Tuning a minibinder against a HicB family antitoxin

The starting design is a 79-residue minibinder, modeled with one strand lying along a strand of its target and its first helix resting on a target helix. The target is a HicB family antitoxin from a type II toxin-antitoxin system in Bacteroidota, possibly just one domain of it.

Target sequence: MKSAHILNGDWKEGRSSIKTTLSIIVFEEDENYVMYCPALDLSGYGKDENEAYESFKVVLDEYFRYTTNKDTLKIDLKSLGWHVPKSKQKKASPPSMQHLLSTNDNFCRIFNDHAYKKIDKSFDIPALA

Starting binder: PPRRIANLDVTAIAPGRVRAALSKEDGTPLLTFKESTEKIGLIAAVARRVAGPDTEIRVIARNEAARETARRLREALAQ

In silico complex, binder last:
Amino acid sequence: MKSAHILNGDWKEGRSSIKTTLSIIVFEEDENYVMYCPALDLSGYGKDENEAYESFKVVLDEYFRYTTNKDTLKIDLKSLGWHVPKSKQKKASPPSMQHLLSTNDNFCRIFNDHAYKKIDKSFDIPALA
Amino acid sequence: PPRRIANLDVTAIAPGRVRAALSKEDGTPLLTFKESTEKIGLIAAVARRVAGPDTEIRVIARNEAARETARRLREALAQ
Repeated sequence: MKSAHILNGDWKEGRSSIKTTLSIIVFEEDENYVMYCPALDLSGYGKDENEAYESFKVVLDEYFRYTTNKDTLKIDLKSLGWHVPKSKQKKASPPSMQHLLSTNDNFCRIFNDHAYKKIDKSFDIPALA
Repeated sequence: PPRRIANLDVTAIAPGRVRAALSKEDGTPLLTFKESTEKIGLIAAVARRVAGPDTEIRVIARNEAARETARRLREALAQ
């Protein structure tokens, strides 16, 4: 079975992708902005919201490239609480925010300690299976 | 020395968490992000992607608690 790391550099090349909606928690820290995705436990950081979001997109893109090249994405998503279906025709789905509050200590800390806003964004993720 | 040098400043901000700030040698900021210290490979991969293939990345620990993470990042980047 062909894997994404065979294609080097671009995880989307030769791979199907599926759009999924992820919640991003936006909060301020020391006069900077953080864009945090609890479902993936990934963050971006910048002096304003735009810069923080661009930072997050770089981290996210590299996360998918890194994990597909190492063939660890499915295992990592399962450890983060995602439902990863056996069939390519079904979408992987992120855990609920309630589930994440109980299982992700970093998210629980942010949720309890900061004023934040939540935004929902659609992202392409690799098709799994 | 390499034609380009980038600095990766690492600050421990909580147990198991660092802020990583990548900048050009002259201090121009390129990218800052936060990540688990369990994800050394990802942090190194992000830094390489942003700095580019012909750039040496110097890792600098900004507080005592970040020294081990910086050491591990230097090892990962030397690969």

On the binder's strands, R19, T32 and K34 gather around target Y45, while L31 and F33 cover target S55, V58 and V59. Binder R17 and K39 both form salt bridges with target D41. From the binder's first helix, L42, A45, V46 and R49 surround target E62.

All structures and binding outcomes here are computed predictions, not measurements. Each mutant is built from and compared with the template, the best design so far, and substitutions always refer to the binder.

Carrying R19I/T32Y/R49Y, the binder forms a predicted interaction far weaker than the template's. In the template, R19 and T32 lie against target Y45, T32 has a backbone hydrogen bond to target S55, and R49 pairs with target E62. The mutant removes positive charges and adds bulky rings, but it cannot be placed reliably on the target, and no single substitution can be blamed.

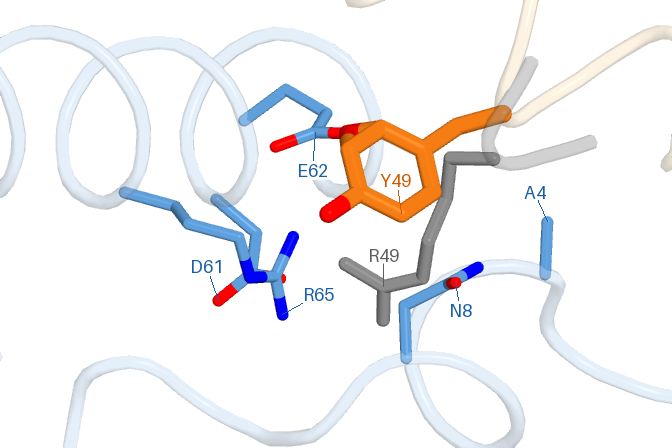
R49Y near target E62 and R65, with the old side chain in gray, the new one in orange and target residues in blue. Dashes in these pictures mark polar contacts in a single prediction; the text goes by what most predictions agree on, which may be fewer bonds.

The R17Q/K39E/L42A mutant is predicted to engage the target less strongly than the template does. R17 and K39 give up their salt bridges to target D41, and trimming L42 removes its packing against target E62 and Y63. The binder shifts to a different pose in which none of the new residues holds a lasting contact. Lost charge pairing and lost packing may both contribute.

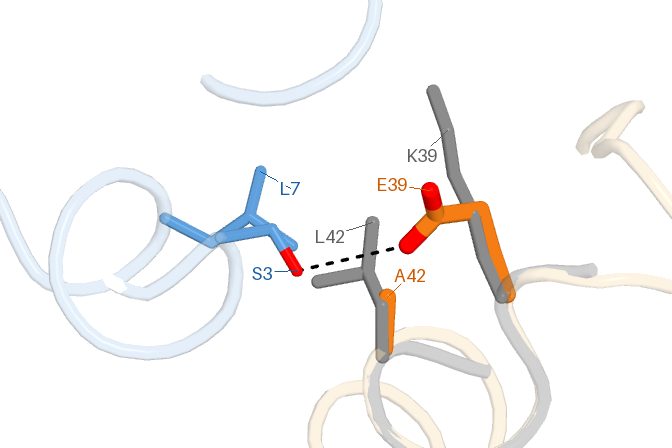
L42A and K39E with target S3 and L7, the old binder laid onto the new pose.

Predicted binding after R19F is sharply reduced. Arginine on the binder's second strand rests against target Y45, and phenylalanine might seem a natural partner for that ring, yet no dependable pose emerges. Perhaps a rigid ring cannot fit where a flexible chain does.

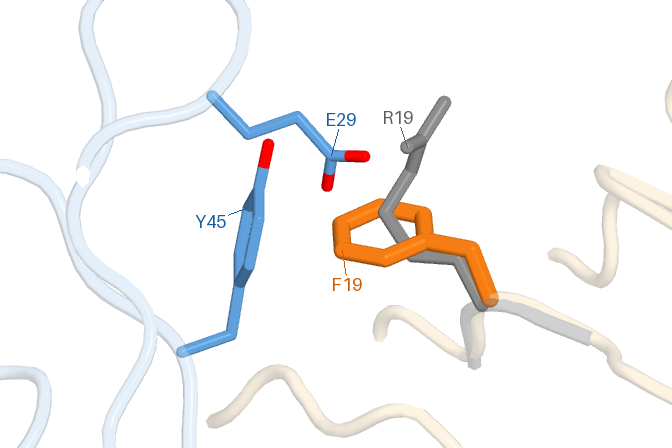
R19F beside target E29 and Y45, the mutant laid onto the template's pose.

With R17K/L42Y/R49E, binding would probably be severely compromised. The model finds no convincing placement, so only the old contacts offer clues. Lysine shortens the reach toward target D41, tyrosine adds bulk against target E62 and Y63, and glutamate puts a negative charge where R49 pairs with target E62. Their effects cannot be separated here.

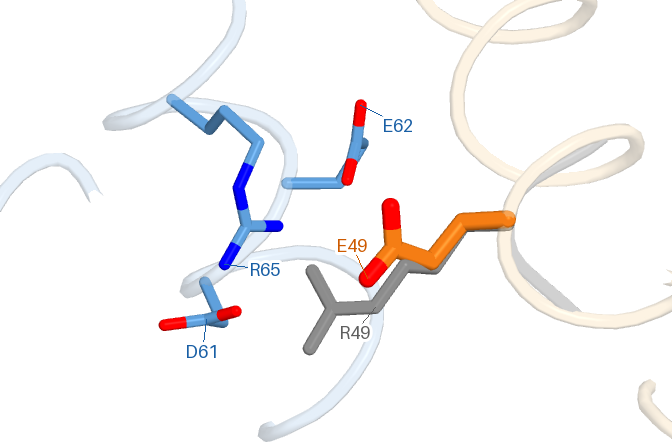
R49E near target D61, E62 and R65, the mutant laid onto the template's pose.

Carrying A45S, the binder is greatly improved in predicted binding. Alanine on the first helix sits against target E62 and Y66. Serine keeps that packing and adds a hydrogen bond to E62. The likely benefit is a hydroxyl that can satisfy the carboxylate while taking up little extra room. This mutant becomes the template.

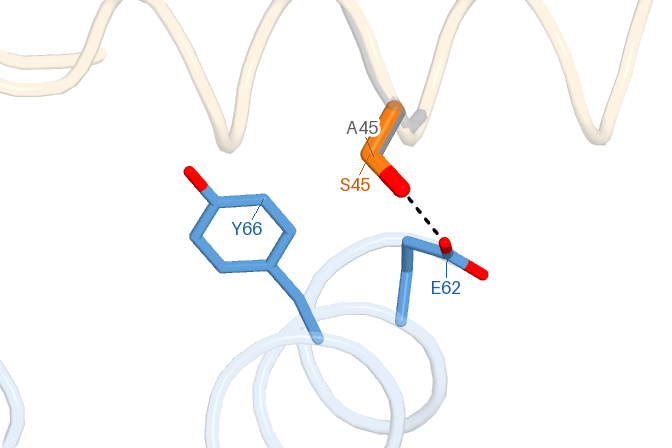
A45S beside target E62 and Y66.

With L42D, the modeled interaction is much weaker than the template's. Leucine lies against target E62 and Y63, whereas aspartate ends up in a different pose, forming a salt bridge with target K70. A short, charged side chain probably suits the original site poorly, offering little surface to the tyrosine and repelling the glutamate.

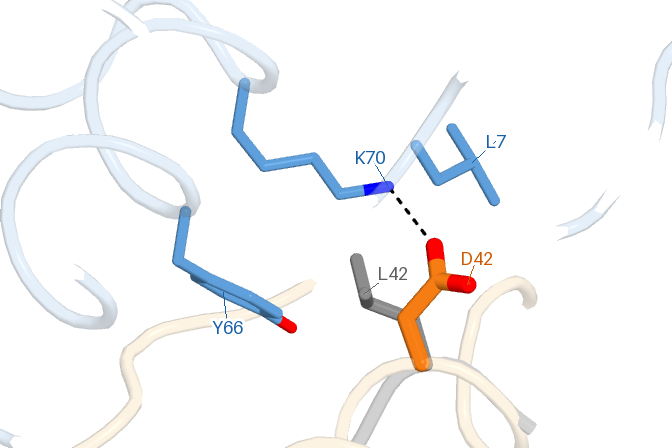
L42D with target L7, Y66 and K70, the old binder laid onto the new pose.

The R49K mutant is expected to hold the target less strongly than the template does. Lysine still touches target E62 but loses the salt bridge to it and the packing against target R65. Elsewhere, binder K34 slips off target V34. Positive charge alone seems insufficient, and arginine's longer reach and broad, flat tip may be what counts.

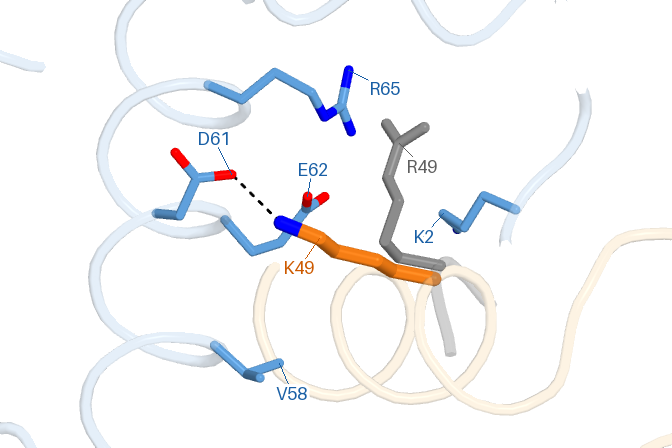
R49K among target V58, D61, E62 and R65.

Computed binding after L42H falls steeply. The packing against target E62 and Y63 disappears as the binder changes pose, leaving histidine only grazing target N32 and Y45. Together with the aspartate result, this suggests that the site prefers leucine's nonpolar shape to a polar side chain.

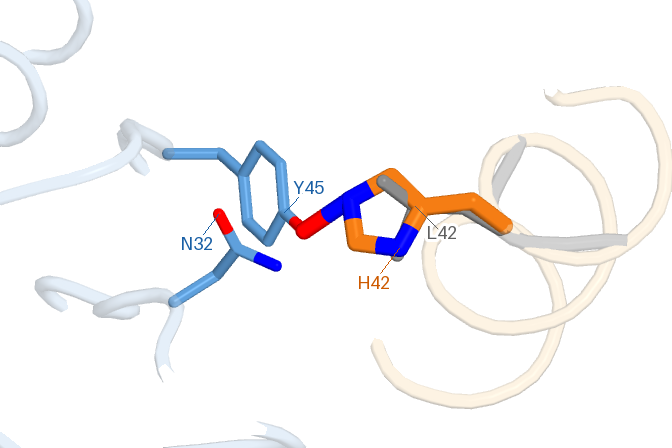
L42H with target N32 and Y45, the old binder laid onto the new pose.

With K39R, binding is expected to improve. Lysine in this binder loop pairs with target D41 and hydrogen bonds to its backbone. Arginine bonds to the backbone of both target L40 and D41 and moves the salt bridge to target D76, plausibly because its forked tip can serve several acceptors at once. Nearby, binder R19 gains a salt bridge to target E29, while binder E35 leaves target L42 and comes close to the like-charged target D41. K39R joins A45S in the template.

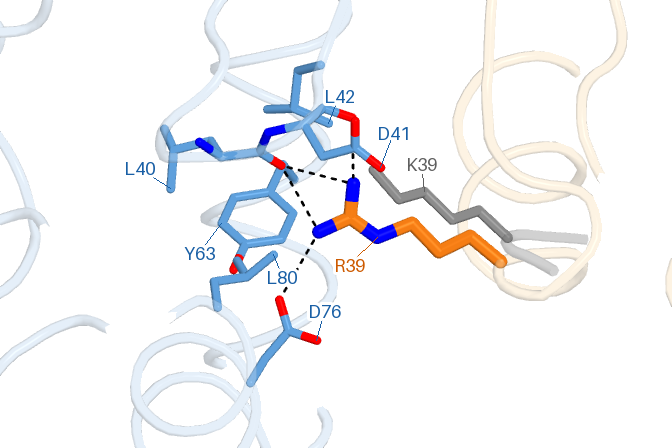
K39R surrounded by target L40, D41, Y63 and D76.

Carrying L31S, the binder is badly impaired in predicted binding. Leucine on the third strand covers target S55 and V58, while serine hardly reaches S55. Binder T32 also loses its backbone hydrogen bond to S55, and binder R19 trades target E29 and Y45 for D30. New contacts from binder S45 and R49 to target R65 and D61, respectively, do not compensate. The leucine may help seat the whole strand.

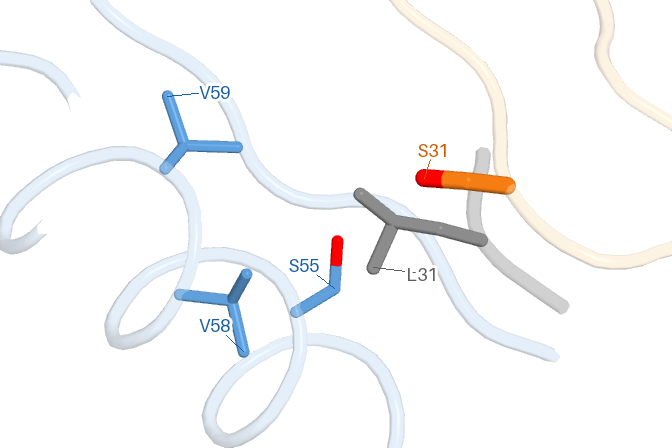
L31S facing target S55, V58 and V59.

With S23R, the binder's predicted interaction roughly matches the template's. Neither serine nor arginine keeps a contact with the target from this spot on the second strand, which probably explains the indifference. The substitution is not kept.

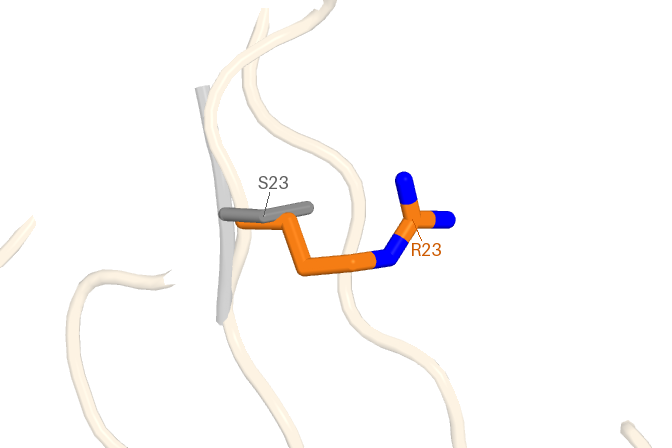
S23R, with no target residue close enough to be drawn.

The R17Q mutant engages the target about as strongly as the template in the model. Glutamine still rests against target N106 but gives up the salt bridge to target D41. That bridge appears dispensable here, which points toward K39E or L42A as the cause of the earlier R17Q/K39E/L42A decline, although the template has since changed. R17 stays.

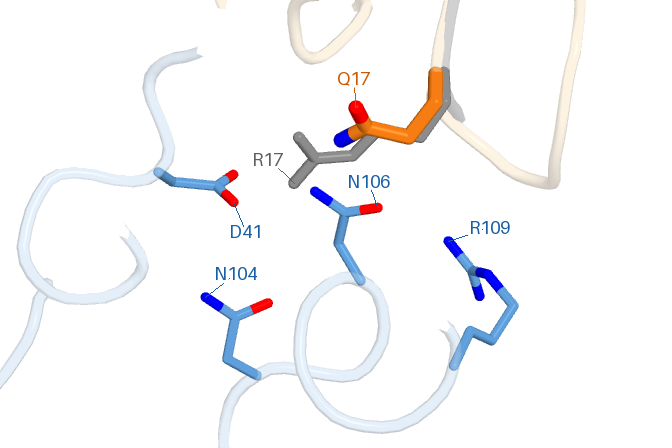
R17Q near target D41, N106 and R109.

Predicted binding after R19L/K34I/R71E is improved. Binder R19 and K34 lose their salt bridges to target E29, but L19 now lies against target Y45, and I34 keeps the packing on target V34 and Y45. Position 71, on the second helix, has no stable target contact before or after. Aliphatic side chains plausibly suit this largely nonpolar patch, though no substitution can be credited alone. All three enter the template.

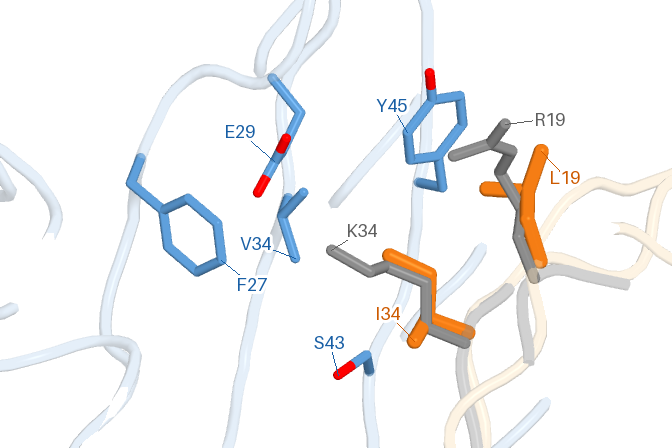
K34I and R19L beside target F27, E29, V34 and Y45.

With I34V, predicted binding is essentially untouched. Isoleucine sits against target V34 and Y45, whereas the smaller valine only brushes target S43 and Y45. Binder R49 meanwhile gains a salt bridge to target D61, which might offset the looser fit. The template keeps isoleucine.

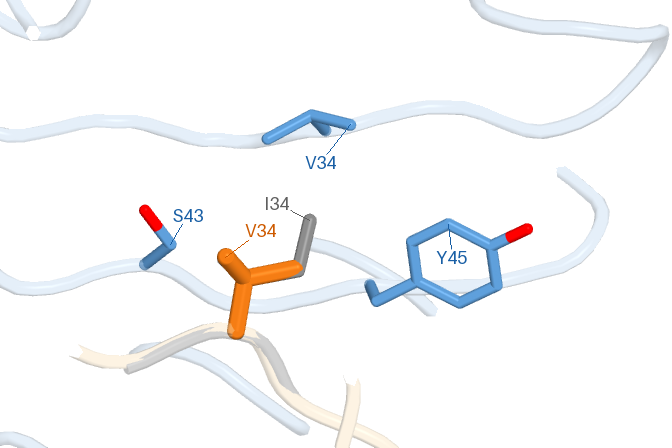
Binder I34V with target V34, S43 and Y45.

Carrying R39E, the binder is heavily impaired in modeled binding and has no reliable pose. Arginine donates hydrogen bonds to the backbone of target L40 and D41 and pairs with target D76. Glutamate can do neither, and its charge is probably repelled by those aspartates.

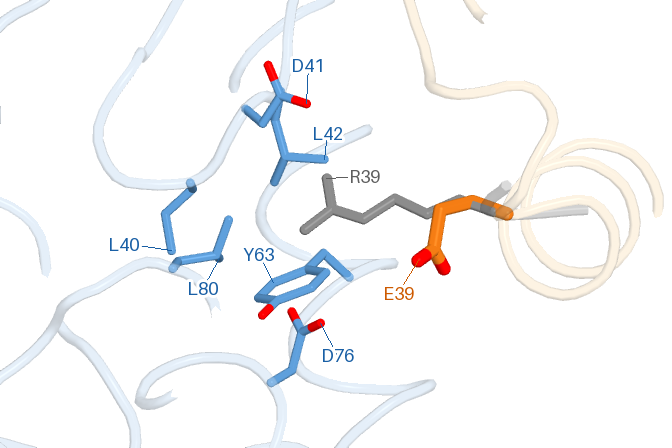
R39E surrounded by target L40, D41, Y63 and D76.

With T32D/E35Y/R39L, the predicted interaction is far weaker than the template's. In the template, T32 packs against target Y45 and pairs with it backbone to backbone, E35 sits near the like-charged target D41, and R39 reaches target D76. The mutant has no trustworthy placement. Leucine cannot reproduce arginine's polar contacts, but the added charge at 32 or the bulk at 35 could also matter.

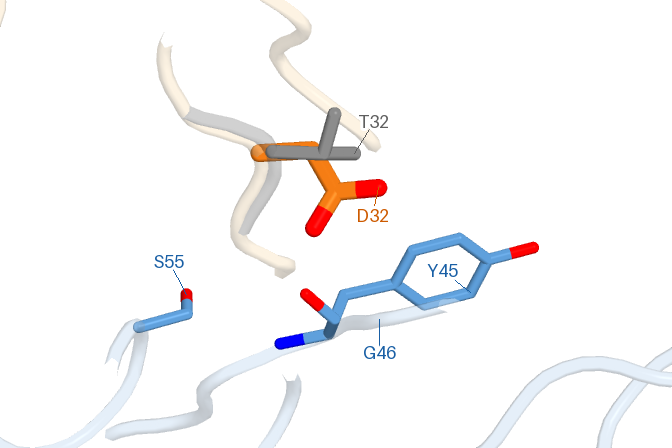
T32D near target Y45, G46 and S55, the mutant laid onto the template's pose.

The R17H mutant is predicted to engage the target about as strongly as the template does. Histidine keeps the packing against target N106 and replaces the salt bridge with hydrogen bonds to target D41 and N106. As with glutamine, another polar side chain seems to serve equally well, and the template is unchanged.

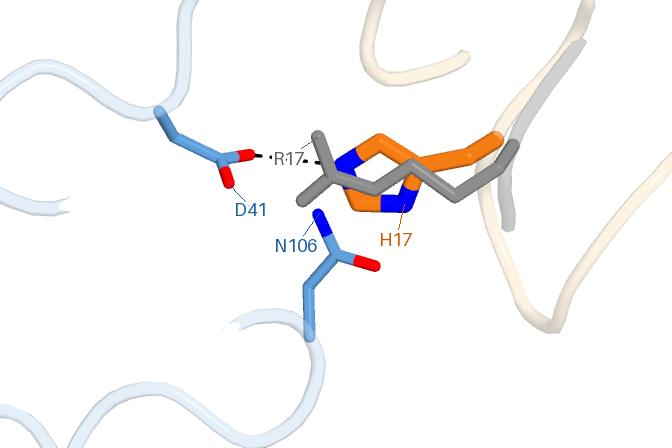
R17H beside target D41 and N106.

The best design overall is R19L/K34I/K39R/A45S/R71E. It is predicted to bind far better than the starting design, and its interface is modeled with confidence.

Final binder: PPRRIANLDVTAIAPGRVLAALSKEDGTPLLTFIESTERIGLIASVARRVAGPDTEIRVIARNEAARETAERLREALAQ

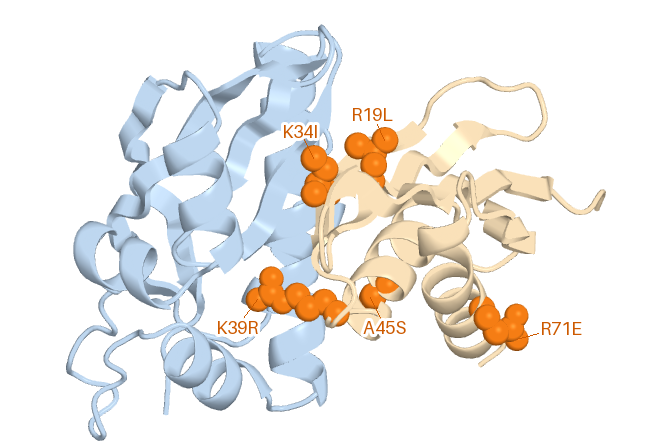
The whole final complex, with the target in pale blue, the binder in pale orange and the side chains that differ from the start as orange spheres.

Along the strands, the predictions favor backbone pairing supported by nonpolar packing. Binder T32 pairs with target Y45, L19 and I34 cover that tyrosine, and L31 and F33 rest on the target helix at V58 and V59. Valine is tolerated at binder position 34, but serine at 31 and phenylalanine at 19 are strongly disfavored.

At the acidic site around target D41 and D76, the predictions favor arginine at binder position 39 and strongly disfavor glutamate. Position 17 is more forgiving, accepting arginine, glutamine or histidine. Around target E62, they favor a binder helix with a nonpolar leucine at 42, a small hydrogen-bonding serine at 45 and arginine over lysine at 49, although in the final model that arginine packs on E62 and makes its salt bridge with target D10. On this helix, the clearest things to avoid are aspartate and histidine at 42, each of which is predicted to shift the binder's pose and greatly weaken binding.